Target, the N-terminal domain-containing protein of the bacterial transposase InsH: MVFGGKLNRQNRWVILAELIPWDKVEEKYAALFVTNNGRPALPVRVALGALIIKEKSKLPDEELVEYIRESPYLQYFLGYEGYKDELPFDPSMMVHFRKRLSGNILKEINALIIEKNKADDEGRELCT

Starting binder, a nanobody (VHH) of 125 residues: QVQLVESGGGVVQTGDSLMLSCTVSGHTSYVLIMGWFRQTPRKQREFVAAITWIRGRTIYGNSVKGRFTVSRDNAKNMVYLRMNSLKPEDTAVYFCAVMGNVFGPFGSEDGYDYWGQGTQVTVSS

Backbone model:
């Protein structure tokens, strides 16, 4: 169980994380976050989640990473499985996240979120 | 376009209950979260409660937790705010709002794309 099951299920970051199709987003956009020499890249969830937290908090990038370091709920939102008292990434990485997840890509991701939400509402679609 | 109409406001006494309604019309497939906010003349809008449209998960502001309940009826395209144990400090204009885009602050106007015109709730001592 992530975070030992101690997170409040009514927390806004837990609820928001459930709306986002993280696996589908990763499949579609993971290629944006690999290095050309095969070095490990951050998951798309970390980059996208950081941009969402930035927009919702309105914090400068340096304060944003401290905010994430201090919050188990924000770390859960980024896909962590347990609390770590360390910065999630260097604040300068926010420039890279913005560049790779451009406005057109963010519109596509929002459409995927709406599509997931619509499909859940209708319950079942024909599998033909 | 999504259109929102609040109803159910009025004047009540301390300790009373009141239920607000919000009717959602238009392109409701774009709705992710429905929110309730309230506004007094001297403060910016305060987040009250929210509910996810499909799964019905609820979020409450600290000042109303335990007293208010948000619910929805997807078949009627309606969202409700049941307010119990009302206090004079709950006096405000109450707004419902729709979030169709996750990019924006929780509990602020920027995070919600469409807003109703509001309904007045007044709680007398």
């Amino acid at each position: 169980m992530v975070f030992g099951g101690k997170l409040n299920r009514q927390n806004r970051w837990v609820i928001l994380a459930e709306l986002i199709p993280w696996d589908k987003v990763e499949e579609k956009y993971a290629a944006l976050f690999v290095t050309n020499n095969g070095r490990p890249a951050l998951p798309v969830r970390v980059a996208l989640g950081a941009l969402i937290i930035k927009e919702k908090s309105k914090l400068p990038d340096e304060e944003l990473v401290e905010y994430i370091r201090e919050s188990p709920y924000l770390q859960y939102f980024l896909g962590y499985e347990g609390y770590k008292d360390e910065l999630p990434f260097d604040p300068s990485m926010m420039v890279h996240f913005r560049k790779r997840l451009s406005g057109n890509i963010l519109k596509e991701i929002n459409a995927l979120i709406i599509e997931k939400n619509k499909a859940d509402d209708e319950g079942r679609e024909l599998c033909t | 376009q999504v259109q929102l109409v609040e109803s159910g406001g009025g004047v009540v006494q301390t300790g009373d209950s009141l239920m607000l309604s919000c009717t959602v019309s238009g392109h409701t497939s774009y709705v992710l979260i429905m929110g309730w906010f309230r506004q007094t003349p001297r403060k910016q809008r305060e987040f009250v409660a929210a509910i996810t449209w499909i799964r019905g998960r609820t979020i409450y502001g600290n000042s109303v937790k335990g007293r208010f309940t948000v619910s929805r009826d997807n078949a009627k395209n309606m969202v409700y705010l049941r307010m119990n144990s009302l206090k004079p400090e709950d006096t405000a204009v109450y707004f419902c709002a729709v979030m169709g885009n996750v990019f924006g602050p929780f509990g602020s106007e920027d995070g919600y794309d469409y807003w109703g015109q509001g309904t007045q709730v007044t709680v007398s001592s």

The site is mostly helical. The target offers hydrophobic side chains, including Ile15, Leu19, Ile52, Leu106, Ile113 and Ile114, among polar and charged ones such as Arg12, Glu18, Lys56, Asn110, Asn117 and Asp121. The starting nanobody engages it with all three binding loops: CDR1 around target Ile114 and Asn117, CDR2 from Arg9 to Leu19 and near Asp121, and CDR3 around Ile52, Lys56 and Asn110. Numbering is sequential along each chain and follows no antibody scheme.

All structures and binding outcomes here are computed, and none is measured. Each mutant is compared with the parent sequence, the best design up to that point, and every replacement is in the binder.

## Mutant 1: positions 31 and 106

The changes are p.Val31Leu and p.Phe106Trp, and the predicted verdict is destabilizing for binding. In the parent, CDR1 Val31 hydrogen-bonds through its backbone to target Asn117, and CDR3 Phe106 rests against target Lys56. Both replacements add bulk, which may be hard to accommodate, but the mutant has no reliable placement from which to tell. The parent sequence stays.

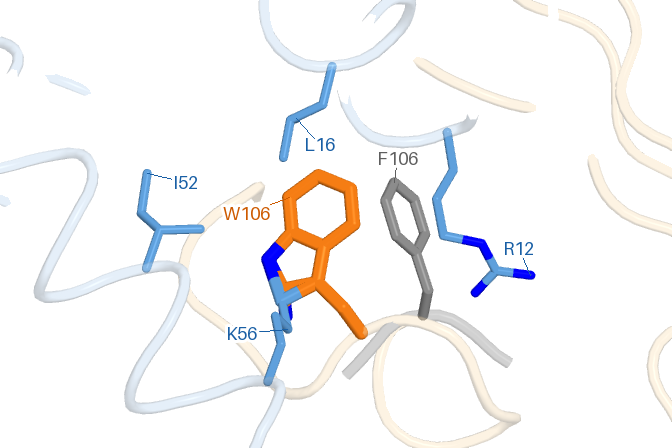
Close-up of p.Phe106Trp with target Arg12, Leu16, Ile52 and Lys56, showing the old side chain in gray, the new one in orange and target residues in blue. Each close-up shows one of several predicted models, with close polar atoms joined by dashes; some don't hold up in repeat predictions, and the text doesn't count them.

## Mutant 2: position 54

Bearing p.Ile54Arg, the binder is predicted to bind more strongly. Ile54 in CDR2 lies against target Asn117, Asp120 and Asp121, a polar setting for a hydrocarbon side chain. Arginine keeps the packing on Asn117 and hydrogen-bonds to the backbone of target Lys116. A long, positively charged hydrogen-bond donor plausibly suits this acidic neighborhood better.

Elsewhere, binder Phe103 gains contact with target Asn110 and Ile113, while binder Val31 loses its bond to target Asn117 and binder Val102 leaves target Ile52. This mutant becomes the parent sequence.

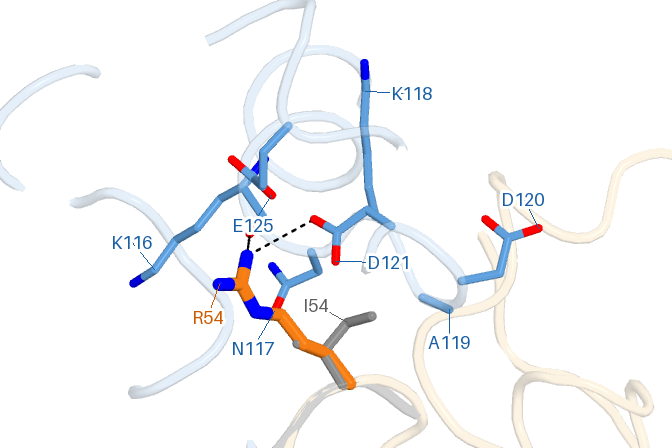
Close-up of p.Ile54Arg with target Lys116, Asn117, Asp120 and Asp121 among the residues drawn.

## Mutant 3: positions 29 and 111

The mutant with p.Ser29Asn and p.Gly111Ala shows reduced binding in the model. CDR1 Ser29 only grazes target Ile114 and Lys118, whereas asparagine packs against Lys118. In CDR3, the faint contact of Gly111 with target Lys56 gives way to an alanine with no steady partner.

The binder also shifts. Its Thr52 gains target Leu19, but its Asn101 loses target Asn110, and its Phe103 loses target Ile109 and Ile113. The CDR3 losses may outweigh the gains, though neither replacement can be blamed alone. Both are dropped.

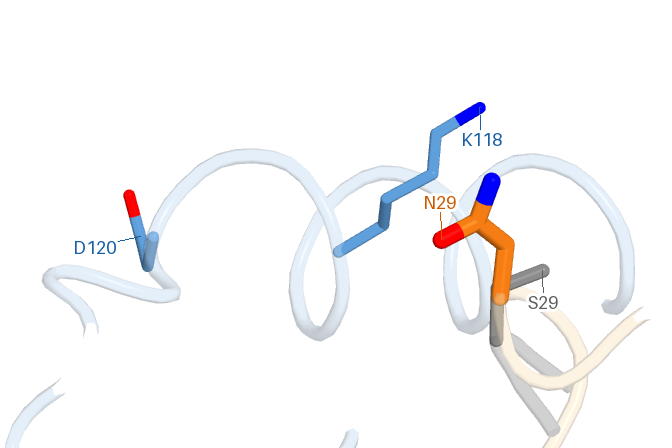
Close-up of p.Ser29Asn with target Lys118 and Asp120.

## Mutant 4: positions 32 and 106

Set against the parent sequence, p.Leu32Tyr with p.Phe106Tyr is predicted to bind far worse. CDR1 Leu32 sits against target Ile113, Ile114 and Asn117, and CDR3 Phe106 now lies on target Glu55. The model cannot place the mutant with confidence. A rigid ring at 32 may crowd the target helix, but the hydroxyl added at 106 could also contribute. The parent is retained.

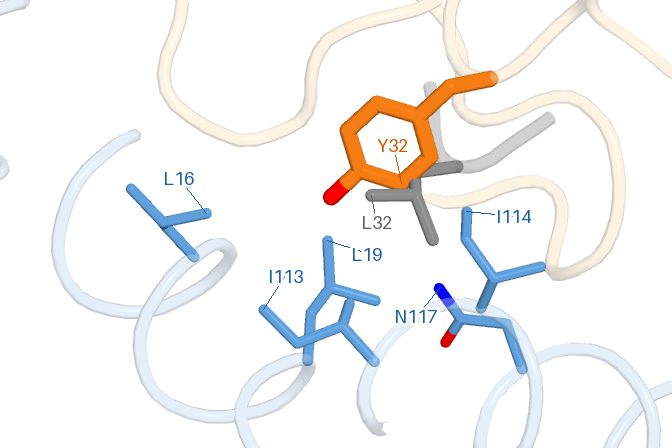
Close-up of p.Leu32Tyr with target Leu16, Leu19, Ile113, Ile114 and Asn117.

## Mutant 5: positions 57 and 59

For p.Arg57Asp with p.Ile59Glu, both in CDR2, the computed verdict is strongly destabilizing. Arg57 forms a salt bridge with target Glu18, hydrogen-bonds to the backbone of target Arg9 and packs on target Ile15. Ile59 covers target Arg12 and Ile15.

No dependable pose emerges for the mutant. Aspartate would face the like charge of Glu18, and glutamate would bring a charge against hydrophobic Ile15, so either could be costly. Neither is kept.

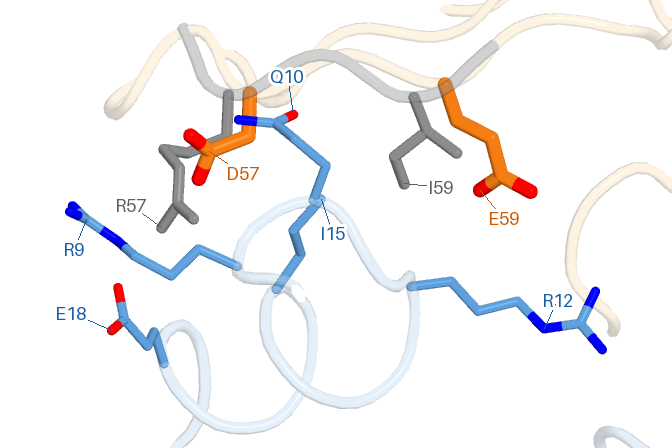
Close-up of p.Ile59Glu and p.Arg57Asp with target Arg9, Gln10, Arg12, Ile15 and Glu18.

## Mutant 6: positions 32 and 57

With p.Leu32Asn and p.Arg57Ser, the binder is expected to hold the target more strongly. Position 32 trades its packing on target Ile113, Ile114 and Asn117 for a hydrogen bond to Asn117. Asparagine is close to leucine in size, but its amide can both donate and accept such bonds. Ser57 gives up the arginine's salt bridge and backbone bond, and only brushes target Gln10 and Ile15.

The binder settles into a new position. Its Ser29 now makes a backbone hydrogen bond to target Asn117 and packs on target Lys118, and the backbone of its Val102 bonds to target Asn110. Binder Ile59, Asn101 and Phe103 lose target Arg12, Asn110 and Leu48, respectively. The benefit may come from this overall refit, and cannot be assigned to either replacement. Both enter the parent sequence.

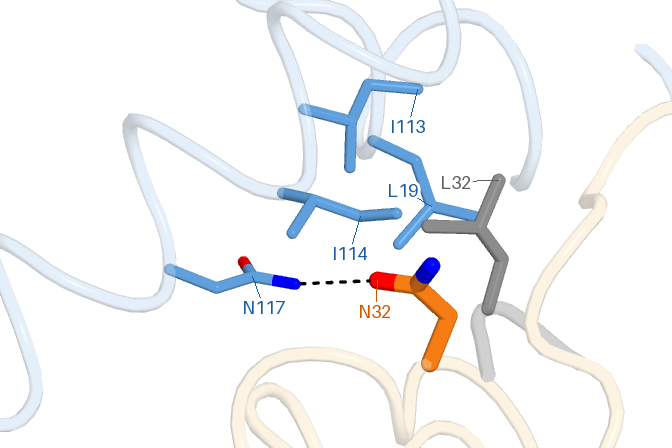
Close-up of p.Leu32Asn with target Leu19, Ile113, Ile114 and Asn117.

## Mutant 7: position 103

The p.Phe103His mutant shows greatly reduced predicted binding. CDR3 Phe103 nestles among target Leu16, Ile20, Ile52, Leu106, Ile109 and Asn110, with its backbone bonded to target Lys56. With histidine, the model finds no convincing complex. The smaller, polar ring probably fills this largely hydrophobic pocket poorly and pays a price for leaving water. Phe103 stays.

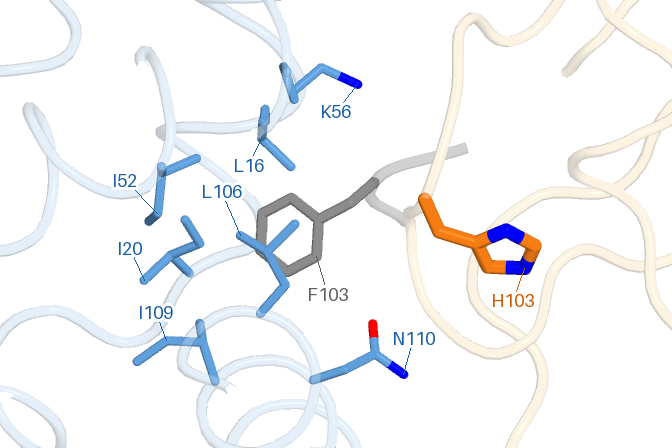
Close-up of p.Phe103His laid onto the parent's pose, with target Leu16, Ile20, Ile52, Lys56, Leu106, Ile109 and Asn110.

## Mutant 8: positions 32 and 33

Compared with the parent, p.Asn32Glu with p.Ile33Leu is judged far worse in predicted binding. In CDR1, Asn32 hydrogen-bonds to target Asn117, while Ile33 lightly meets target Leu19. The mutant's placement is uncertain. Glutamate is longer, charged and unable to donate a side-chain hydrogen bond, which could matter here, although the altered branching at 33 cannot be excluded. The parent stands.

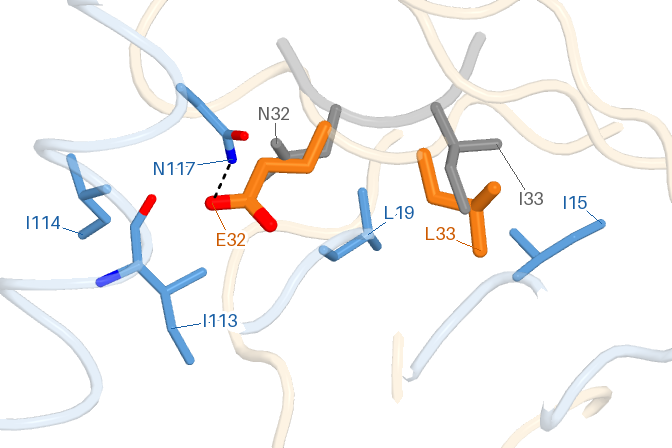
Close-up of p.Asn32Glu and p.Ile33Leu with target Ile15, Leu19, Ile113, Ile114 and Asn117.

## Mutant 9: positions 29 and 54

The replacements are p.Ser29His and p.Arg54Thr, and the modelled effect on binding is strongly destabilizing. In the parent, Ser29 lies against target Asn117 and Lys118, with a backbone bond to Asn117. Arg54 packs on that same asparagine and now forms a salt bridge with target Asp121.

The mutant yields no trustworthy pose. Short, neutral threonine cannot make the salt bridge, a plausible cost, but histidine's share is unknown. Both are discarded.

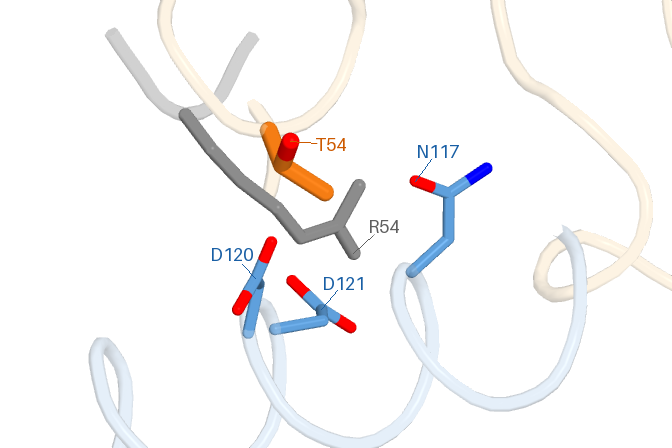
Close-up of p.Arg54Thr with target Asn117, Asp120 and Asp121.

## Mutant 10: position 55

Carrying p.Arg55Lys, the binder is predicted to bind with about the same strength. CDR2 Arg55 forms a salt bridge with target Glu18, which lysine scarcely reaches. The bridge may contribute little, or the retained positive charge may suffice. The parent sequence keeps Arg55.

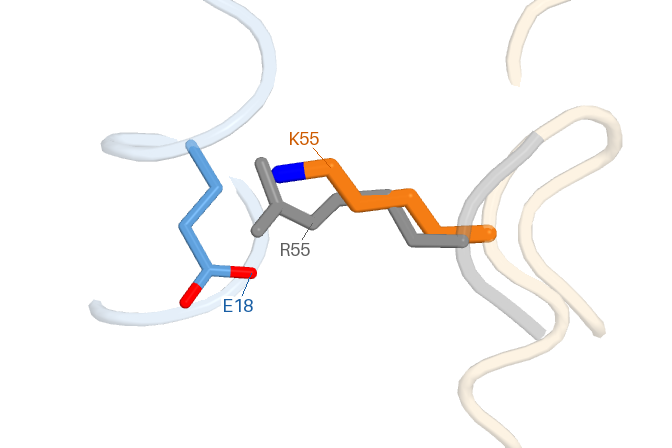
Close-up of p.Arg55Lys with target Glu18.

## Mutant 11: position 57

The p.Ser57Lys mutant shows sharply reduced binding in the prediction. Ser57 has only glancing contact with target Gln10 and Ile15, yet lysine leaves the binder without a reliable pose. The contacts do not explain this, especially since arginine occupied the position earlier. Perhaps the shifted binder no longer has room for a long side chain here. Serine remains.

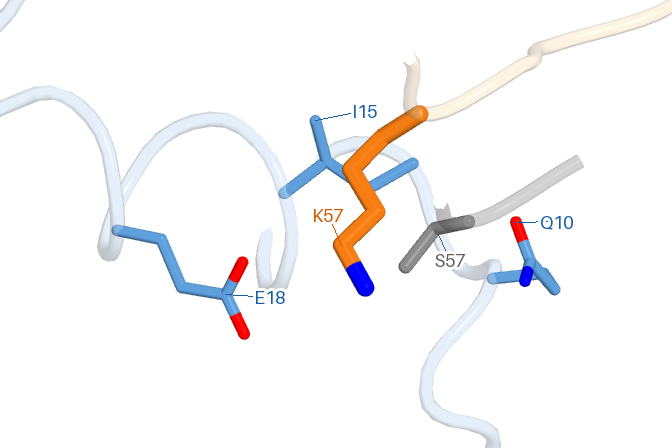
Close-up of p.Ser57Lys with target Gln10, Ile15 and Glu18.

## Mutant 12: positions 29 and 100

Measured up against the parent in the model, p.Ser29Tyr with p.Gly100Thr is predicted to bind better. Tyr29 preserves the backbone bond to target Asn117 and the packing on Asn117 and Lys118, and extends to target Ile114. Its broad ring suits a surface made of isoleucine and the hydrocarbon stem of lysine. Thr100 keeps glycine's backbone bond to target Asn110 and may stiffen CDR3.

In addition, binder Thr52 packs on target Leu19, binder Arg54 hydrogen-bonds to target Asn117, and the backbone of framework Tyr60 bonds to target Gln10. The replacements share the credit, and both pass into the parent sequence.

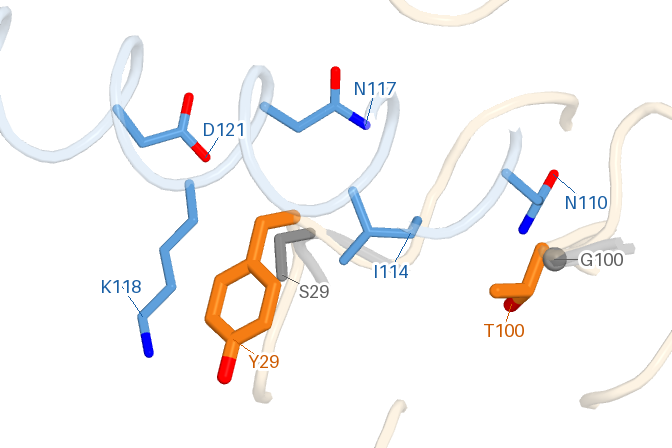
Close-up of p.Ser29Tyr and p.Gly100Thr with target Asn110, Ile114, Asn117, Lys118 and Asp121.

## Mutant 13: positions 54 and 103

For p.Arg54Ile with p.Phe103Tyr, the predicted verdict is severely destabilizing. Arg54 engages target Asn117 and Asp121, and Phe103 occupies the pocket lined by target Leu16, Ile20, Ile52, Leu106 and Ile109. The mutant cannot be confidently positioned. Restoring isoleucine reverses the favorable replacement of mutant 2, while tyrosine would push a hydroxyl among hydrophobic side chains. Either or both may be responsible, and the parent is unchanged.

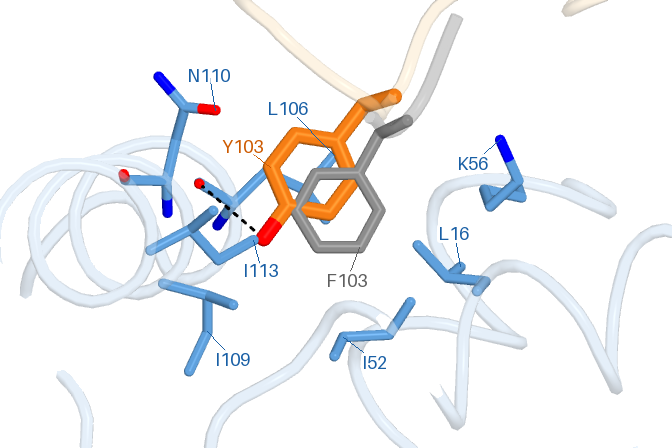
Close-up of p.Phe103Tyr with target Leu16, Ile52, Lys56, Leu106, Ile109, Asn110 and Ile113.

## Mutant 14: positions 29 and 32

Bearing p.Tyr29Leu and p.Asn32Arg, the binder is expected to bind much less strongly. Both parent residues hydrogen-bond to target Asn117, and Tyr29 also covers target Ile114 and Lys118. No credible pose is obtained. Leucine offers less surface than tyrosine, and arginine may be too long for position 32, but their effects cannot be separated. Neither carries forward.

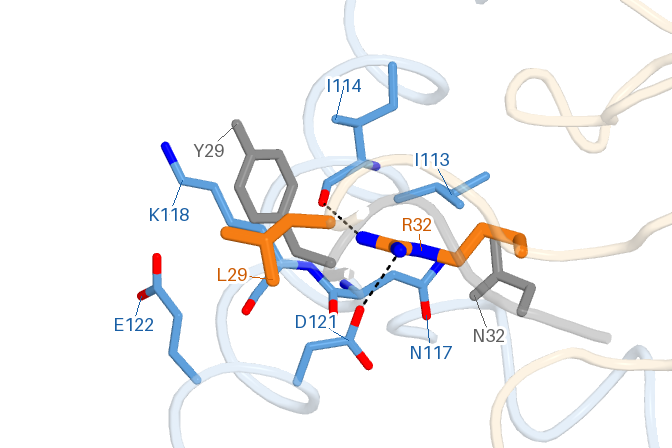
Close-up of p.Asn32Arg and p.Tyr29Leu with target Ile113, Ile114, Asn117, Lys118, Asp121 and Glu122.

## Mutant 15: positions 30 and 59

The mutant with p.Tyr30Trp and p.Ile59Ala shows reduced computed binding. In CDR1, tryptophan rests on target Ile114 just as tyrosine does. In CDR2, alanine loses isoleucine's packing on target Ile15 and merely skims target Gln10. Binder Arg54 also loses its hydrogen bond to target Asn117. Uncovering Ile15 is a plausible cost, though it is not tested alone. The parent sequence is kept.

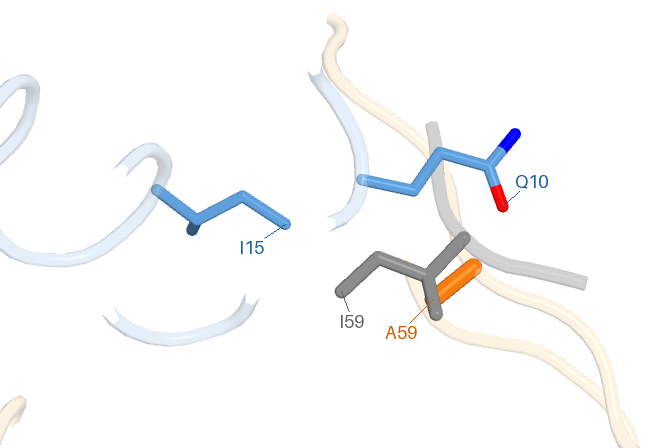
Close-up of p.Ile59Ala with target Gln10 and Ile15.

## The resulting design

The best design is mutant 12, which differs from the start by p.Ser29Tyr, p.Leu32Asn, p.Ile54Arg, p.Arg57Ser and p.Gly100Thr. It is predicted to bind far better than the starting nanobody, and its interface is modelled with confidence.

Final sequence: QVQLVESGGGVVQTGDSLMLSCTVSGHTYYVNIMGWFRQTPRKQREFVAAITWRRGSTIYGNSVKGRFTVSRDNAKNMVYLRMNSLKPEDTAVYFCAVMTNVFGPFGSEDGYDYWGQGTQVTVSS

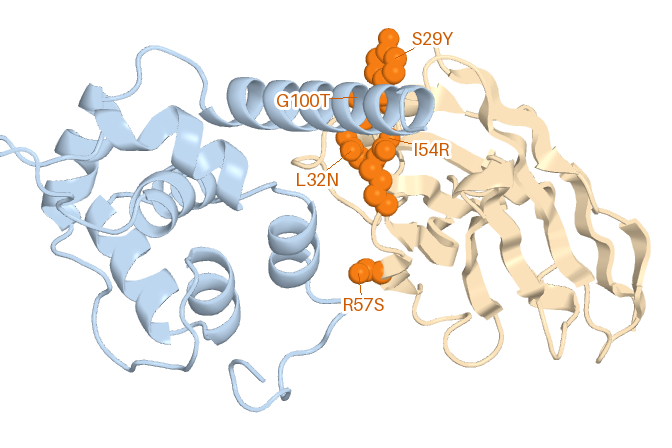
The whole final complex, with the target in pale blue, the binder in pale orange and the side chains that differ from the start as orange spheres.

## What the target wants

The predictions favor a hydrophobic anchor in CDR3. Binder Phe103 fills the pocket between target Leu16, Ile20, Ile52, Leu106 and Ile109. Beside it, binder Val102 covers target Leu16, Leu19 and Ile113, and binder Phe106 ends up on target Arg12, Ile15 and Leu16. Backbone bonds from binder positions 100 and 102 to target Asn110, and from 103 to target Lys56, secure the loop.

Around target Asn117, they favor an aromatic side chain at binder position 29, a compact neutral amide at 32, and arginine at 54 reaching target Asp121. Of these, only the arginine is supported by a single replacement. Binder Tyr30 covers target Ile114. On the other flank, the preferred design has Ile33 and Thr52 against target Leu19, hydrophobic Ile59 on target Ile15, and a small Ser57 hydrogen-bonded to target Glu18. Position 55 accepts arginine or lysine.

The clearest things to avoid are histidine at binder position 103 and, in this pose, lysine at 57, each predicted to be very damaging alone. With less certainty, because they come in pairs, the predictions also disfavor bulky or charged residues at 32, losing arginine at 54, acidic residues at 57 and 59, trimming 59 to alanine, and enlarging the ring at 103 or 106.